Side-chain replacements in a minibinder against a helicase C-terminal domain-containing protein

The site posed a problem of mixed chemistry: aromatic and aliphatic side chains lay among acidic and basic ones, on helices and loops, so a binder had to cover nonpolar surface while accommodating charges of both signs. The target was a helicase C-terminal domain-containing protein from Actinomycetota, possibly represented by a single domain, and the binder was a 75-residue minibinder.

Target sequence: MQHRFLLVHEMDRAKVVATIAAASHRTLVFSRTKHGADRLVKSVNDLGVSAGAIHGDLRQKSRERALEDFSSGELKVLVATDVAARGIHVDDVDMVIHYQPAADHKAYLHRSGRTARAGNTGCAVTLSLWNEELEVKRLQKRLGLDQPVVEMFSNDERLQDLTGWDPTE

Starting binder sequence: MPEHSEEAIERRRARLREAVYLALRDAFGPGVNFQDYVTQEEFSRIVEALLEEGYQNFTEEQLDEIIEAFIRAHQ

Modelled complex:
Amino acid sequence: MQHRFLLVHEMDRAKVVATIAAASHRTLVFSRTKHGADRLVKSVNDLGVSAGAIHGDLRQKSRERALEDFSSGELKVLVATDVAARGIHVDDVDMVIHYQPAADHKAYLHRSGRTARAGNTGCAVTLSLWNEELEVKRLQKRLGLDQPVVEMFSNDERLQDLTGWDPTE
Amino acid sequence: MPEHSEEAIERRRARLREAVYLALRDAFGPGVNFQDYVTQEEFSRIVEALLEEGYQNFTEEQLDEIIEAFIRAHQ
């Protein structure tokens, strides 16, 4: 499993998600809040990438449809809260995005474990706002990771293949 | 406490970066993506130059003037 940590602007963050997801087959995105998940889904769809949400404020049939559409490939992006993700069987995605940094290293591993199955490389990407950078560096230390948090605009071509470049360069 | 002082500095830097981002977006207008004209590296240089000048309590007008000067210099 590859790990990437990106410094992004708040107003650019949804476009970064859409750009990464467009270059991937199936992307699972973790959002801290239900409302944040809904806003992200709207923004990603407005950018032309199919997305659906799963969280506790949704009706059961809506959650079941989103899961079905994600499994079939009709949705490229599924956005879930941590709580909602615990209640669903979504594994073996090629991209996991932490829309906000995980609260601790256990949450990070729980989120990221949805990618990188047997024979599959997988990638877990954390999006950090500039005011979250110190929090992310503390998280990296707990994970035993030693790499920079890379500054990134949504038009950066490196978003087309996050595993194709060295974050230490 | 050094950690709290460092966090306060980083919060101010973060606010400046977001303010510069918004100012660039507004200067180029709704039909233009400023990222096509200003690289991440150039953006970072603007922010660092503002920080070196002690520009930590900026107004929107001051920021607009600096951004316009930067755009003119890079035409």

All structures and binding outcomes described here were computed, and none was measured. Each variant was made from and compared with the reference, the best design up to that point, initially the starting binder. Residues belong to the binder unless assigned to the target.

(1) Q35V and S44N were made together. Loop residue Q35 had hydrogen-bonded to target D12, S154 and N155 and lain against target F153, while S44, in helix 2, had hydrogen-bonded to target E151. With these replacements included, the binder was predicted to fall far short of the reference. No reliable complex emerged. Valine cannot form side-chain hydrogen bonds, which may have contributed.

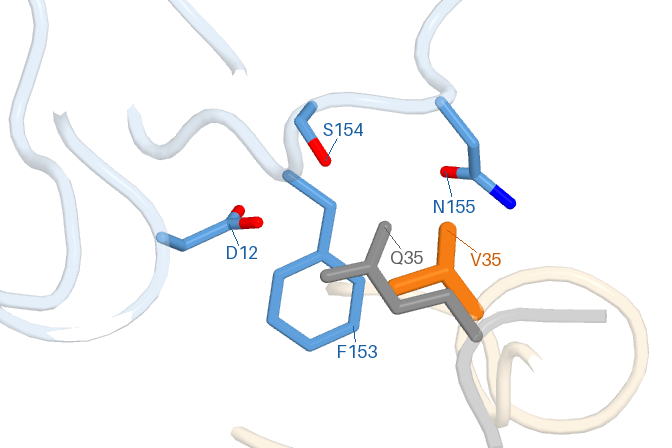
Q35V overlaid on the reference pose near target D12, F153, S154 and N155, with the old side chain gray, the new one orange and target residues blue. Dashes in these pictures mark polar contacts in a single prediction; the text counts only contacts that most of the models share.

(2) E7R and E18Q replaced two acids in helix 1. E7 had formed a salt bridge with target R138, and E18 had hydrogen-bonded to target H9 and the backbone of target E10. On assessment, the modelled binder underperformed the reference. Its placement was uncertain, although repulsion between R7 and target R138 was a plausible cause.

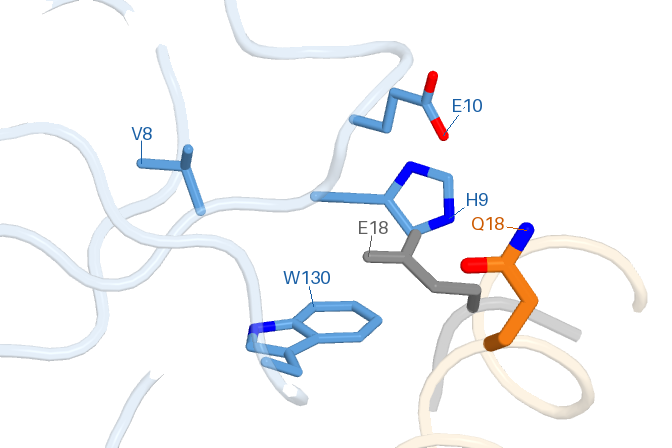
E18Q with target V8, H9, E10 and W130.

(3) A14W enlarged a helix 1 residue that had rested against target W130 and N131, and Q40M replaced a helix 2 amide that had hydrogen-bonded to target E151 and touched target F153. The mutant was expected to bind less avidly than the reference. Without a dependable structure, crowding by tryptophan and loss of the hydrogen bond both remained possible explanations.

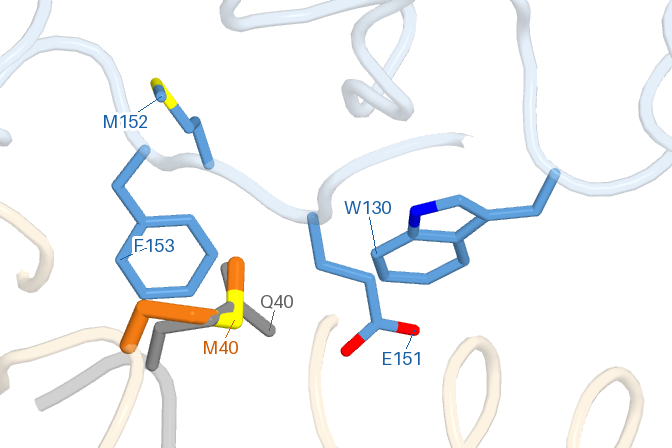
Q40M with target W130, E151, M152 and F153.

(4) E10Y and D26S altered helix 1. E10 had touched target L134 while lying near the like-charged target E133, and D26 had made no lasting contact. In the prediction, this variant seemed to bind more strongly than the reference, and both replacements were carried forward. Y10 lay against target N131, E133 and L134 and hydrogen-bonded to the backbone of target W130, E133 and L134. Exchanging a repelled acid for a broad, neutral ring probably helped, although D26S was not tested separately.

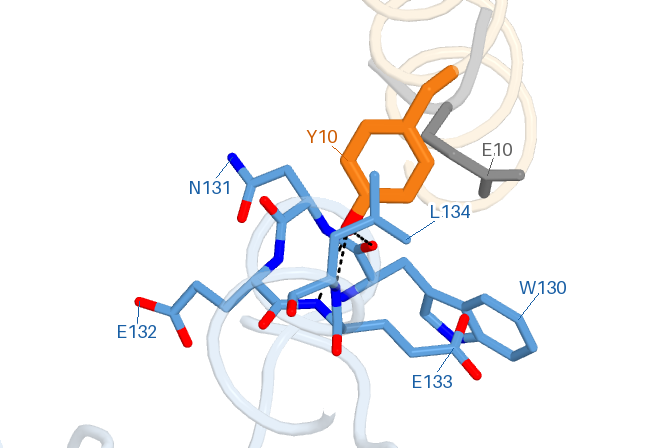
E10Y with target W130, N131, E133 and L134.

(5) Q40D and E41R changed neighbours in helix 2, where Q40 had engaged target E151 and F153 and E41 had lacked a steady partner. With both included, the binder was predicted to outbind the reference, which it replaced. D40 hydrogen-bonded to the backbone of target F153 and formed a salt bridge with target R158, though it also approached the acidic target D156. R41 lay against target R158 despite their shared charge. Elsewhere, E6 gained contacts with target L134 and R138, while E18 lost target H9 and Y21 no longer packed against target D12. Closer engagement of the target loop may have outweighed these losses.

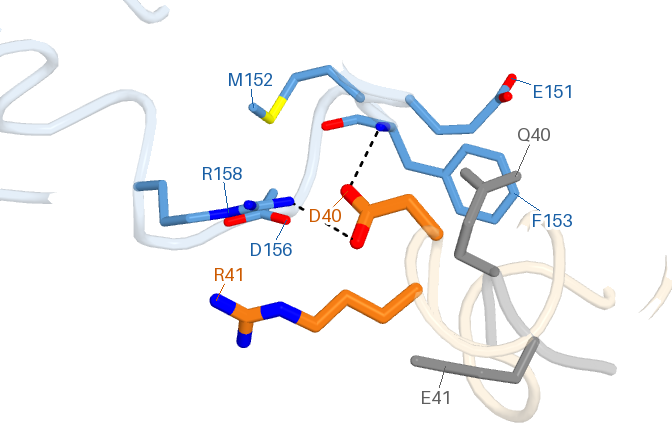
Q40D and E41R with target E151, M152, F153, D156 and R158.

(6) E18D shortened a side chain that now rested on target W130, and R41M replaced the arginine lying against target R158. When assessed, the binder performed far below the reference in the calculation and could not be placed with confidence. Reduced reach at position 18 or loss of arginine's flat guanidinium group might have been responsible.

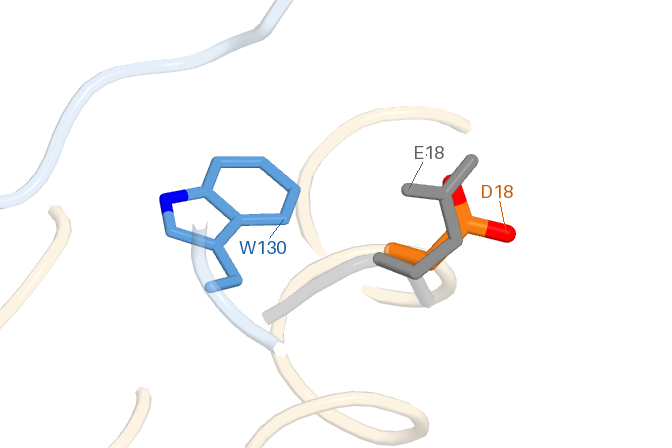
E18D overlaid on the reference pose beside target W130.

(7) E6A and R17E were combined in helix 1. E6 had touched target L134 and paired with target R138, while R17 had contacted target L7 and W130 and formed salt bridges with target E133 and E151. The mutant was expected to bind far less avidly than the reference. No trustworthy pose was found. Reversing the charge beside the target's acids was a likely penalty, perhaps compounded by removal of the E6 ion pair.

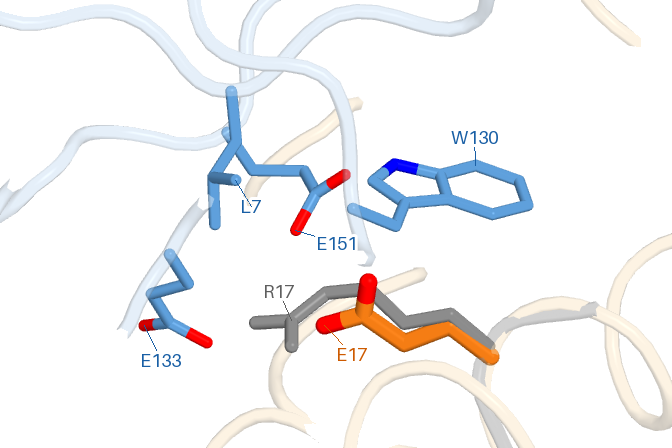
R17E overlaid on the reference pose near target L7, W130, E133 and E151.

(8) R41W and F43H replaced the arginine beside target R158 and a helix 2 phenylalanine set against target W130, E151 and F153. As modelled, the variant appeared to bind much less strongly than the reference. Its contacts could not be established, but the smaller, more polar histidine may have suited the target's aromatic rings poorly, and R41W may have added to the loss.

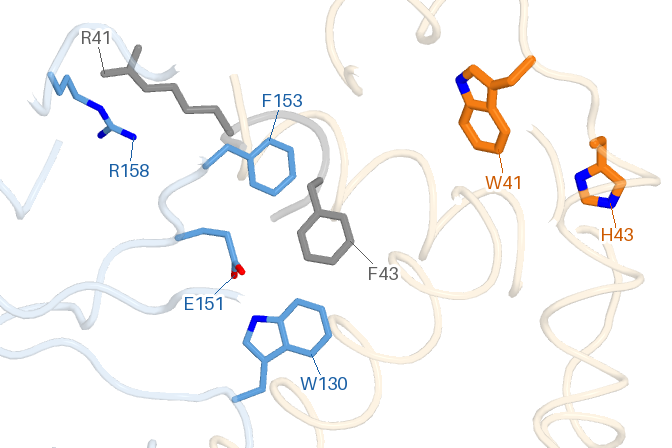
F43H and R41W overlaid on the reference pose near target W130, E151, F153 and R158.

(9) R13F and Y21D altered helix 1, where R13 had formed a salt bridge with target E133 and Y21 had leaned on target H9 and W130. As long as both were present, the binder was predicted to trail the reference by a wide margin. The bound arrangement was unresolved. Giving up an ion pair and substituting a short acid for a packing ring could each have been costly.

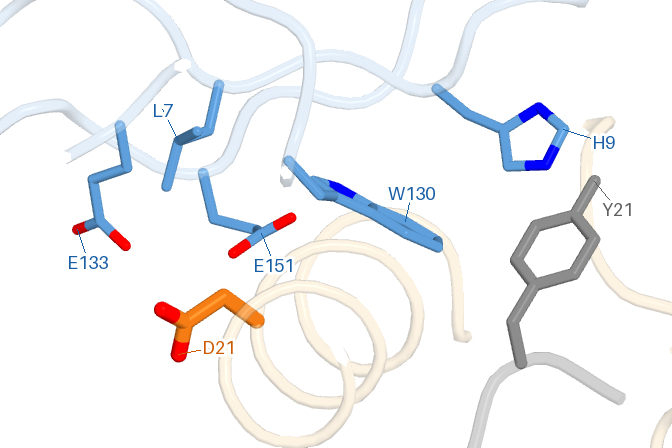
Y21D overlaid on the reference pose near target L7, H9, W130, E133 and E151.

(10) A14V and Y21T introduced branched side chains where A14 had touched target W130 and N131 and Y21 had touched target H9 and W130. Assessment put predicted binding far below that of the reference, with no reliable pose. Valine may have been too bulky and threonine too short, and both branch at the beta carbon, which tends to disfavour a helix.

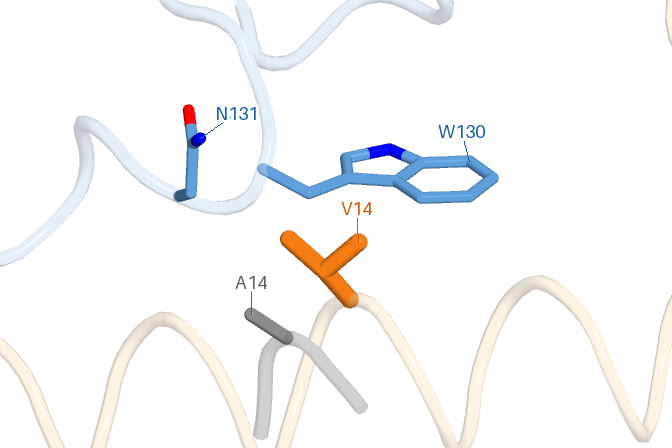
A14V overlaid on the reference pose beside target W130 and N131.

(11) Y10R and R13N replaced the tyrosine that now lay across target E133, L134 and K137 and the arginine paired with target E133. This mutant was expected to bind much less avidly than the reference. No convincing complex was obtained. A positive charge near target K137, lost ring packing and the missing salt bridge were all candidate causes.

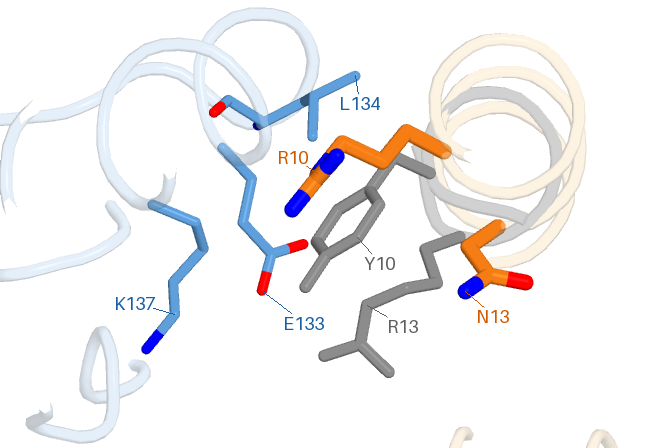
Y10R and R13N overlaid on the reference pose near target E133, L134 and K137.

(12) D40S was combined with Y55K, at a helix 2 position without persistent target contact. D40 had hydrogen-bonded to the backbone of target F153 and paired with target R158, while sitting near target D156. The variant seemed, by computation, to bind more strongly than the reference, and both replacements were kept. S40 preserved the backbone bond and hydrogen-bonded to target D156, K55 found no steady partner, and E18 lost contact with target W130. Turning a repulsion into a hydrogen bond probably repaid the lost salt bridge, though a contribution from Y55K could not be excluded.

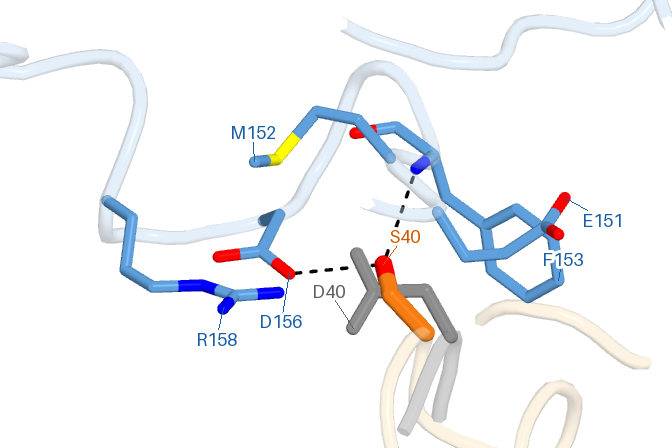
D40S with target E151, M152, F153, D156 and R158.

(13) R41E and F43M replaced the residues lying, respectively, against target R158 and against target W130, E151 and F153. With this pair included, the binder was predicted to underperform the reference greatly. E41 made no stable contact, despite being opposite in charge to target R158, and M43 touched only target F153. In helix 1, contacts with target L134, R138 and K137 were lost at E6 and Y10, while others formed with target H9 and N131. Packing apparently mattered more here than nominal charge matching.

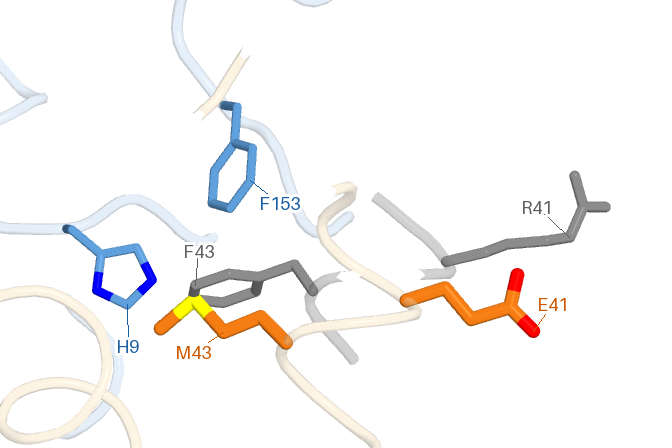
F43M and R41E near target H9 and F153, with the reference binder overlaid on the new pose.

(14) R17K and R41Y were made together. R17 had rested on target W130 and bridged target E133 and E151, and R41 had contacted target R158. Once assessed, the modelled binder fell far behind the reference. K17 kept target W130 and E151 but lost the salt bridge to target E133, Y41 had no consistent contact, and S44 no longer touched target E151. Lysine's single amine may have been unable to span the acids as arginine had.

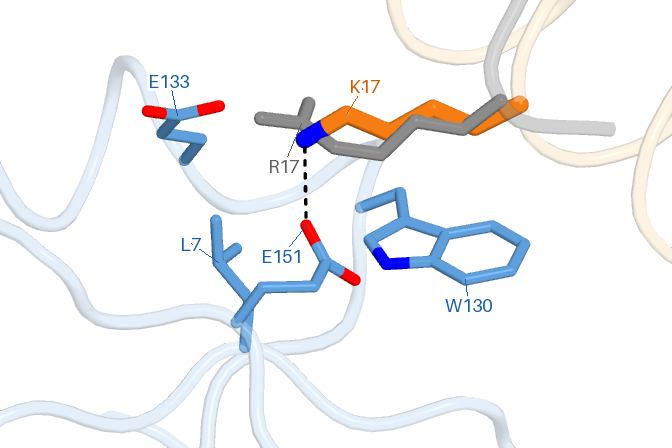
R17K with target L7, W130, E133 and E151.

(15) R12H and R15K changed helix 1 residues that had made no sustained contact with the target. The mutant was expected to bind less avidly than the reference. Neither new side chain engaged the target, while R17 gained packing against target E151 and E18 against target W130. The contacts did not explain this result.

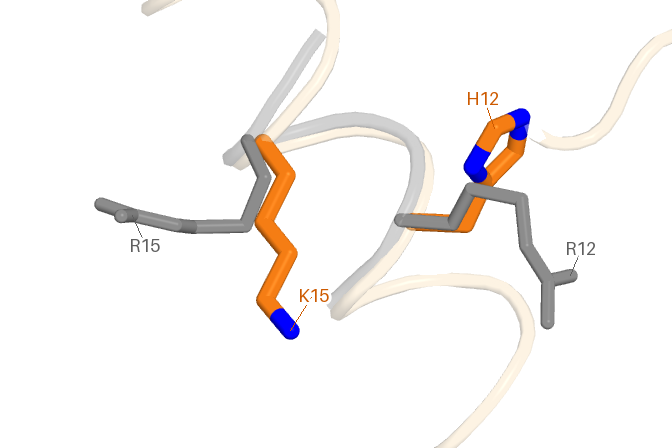
R12H and R15K, with no target residue near enough to be drawn.

(16) Y10K and F43W replaced the ring on target E133, L134 and K137 and the ring on target W130, E151 and F153, respectively. The prediction suggested that this variant bound far less strongly than the reference. Its position on the target remained uncertain. Lysine might have been repelled by target K137, and tryptophan might have overfilled the space occupied by phenylalanine.

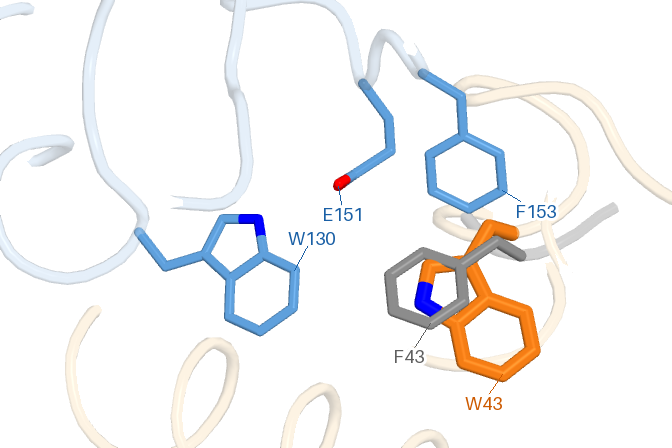
F43W overlaid on the reference pose near target W130, E151 and F153.

(17) R17H and S40N replaced the arginine bridging target E133 and E151 and the serine hydrogen-bonded to target D156 and the backbone of target F153. With both in place, the binder was predicted to underperform the reference. H17 touched target H9 and W130 without salt bridges, and N40 touched target E151 and F153 without hydrogen bonds. E6 also lost its pairing with target R138. Packing alone seemingly did not make up for these polar interactions.

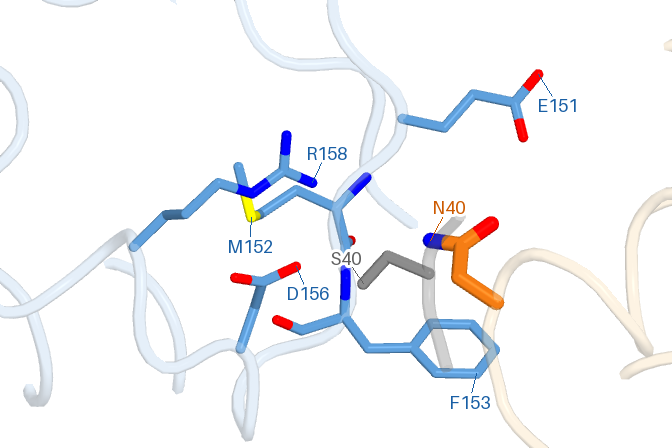
S40N with target E151, M152, F153, D156 and R158.

The best design overall was variant 12, which carried E10Y, D26S, Q40S, E41R and Y55K relative to the starting binder. Its interface was modelled with confidence, and its predicted binding was far better than at the start.

Final binder sequence: MPEHSEEAIYRRRARLREAVYLALRSAFGPGVNFQDYVTSREFSRIVEALLEEGKQNFTEEQLDEIIEAFIRAHQ

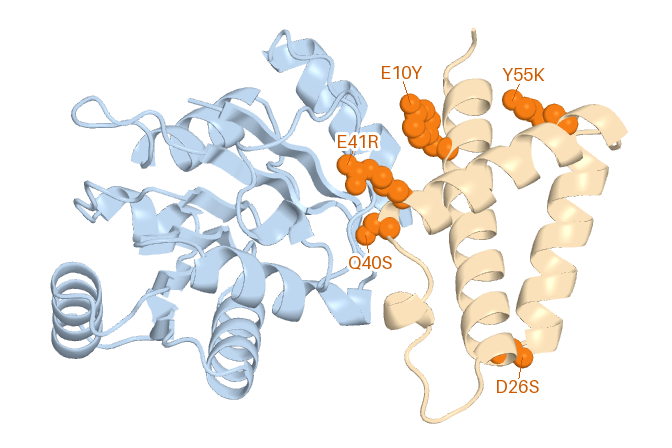
The whole final complex, with the target pale blue, the binder pale orange and side chains that differ from the start shown as orange spheres.

Because replacements came in pairs, preferences at single positions remained inferences. On helix 1, the predictions favoured tyrosine at 10 against target E133, L134 and K137, a small alanine at 14 against target W130, and tyrosine at 21 against target H9 and W130. They also favoured arginine at 13 for target E133, arginine at 17 for target E133 and E151, and glutamate at 6 for target R138. In the loop and helix 2, F34, Q35 and F43 gathered around target F153. Position 40 fared best with a small, neutral hydrogen-bonding side chain, and position 41 with arginine lying against target R158.

The predictions disfavoured variants that put charge at 10 or bulk at 14, removed the ring at 21, exchanged phenylalanine at 43, or gave up arginine at 13, 17 or 41, even for a seemingly conservative or charge-complementary substitute.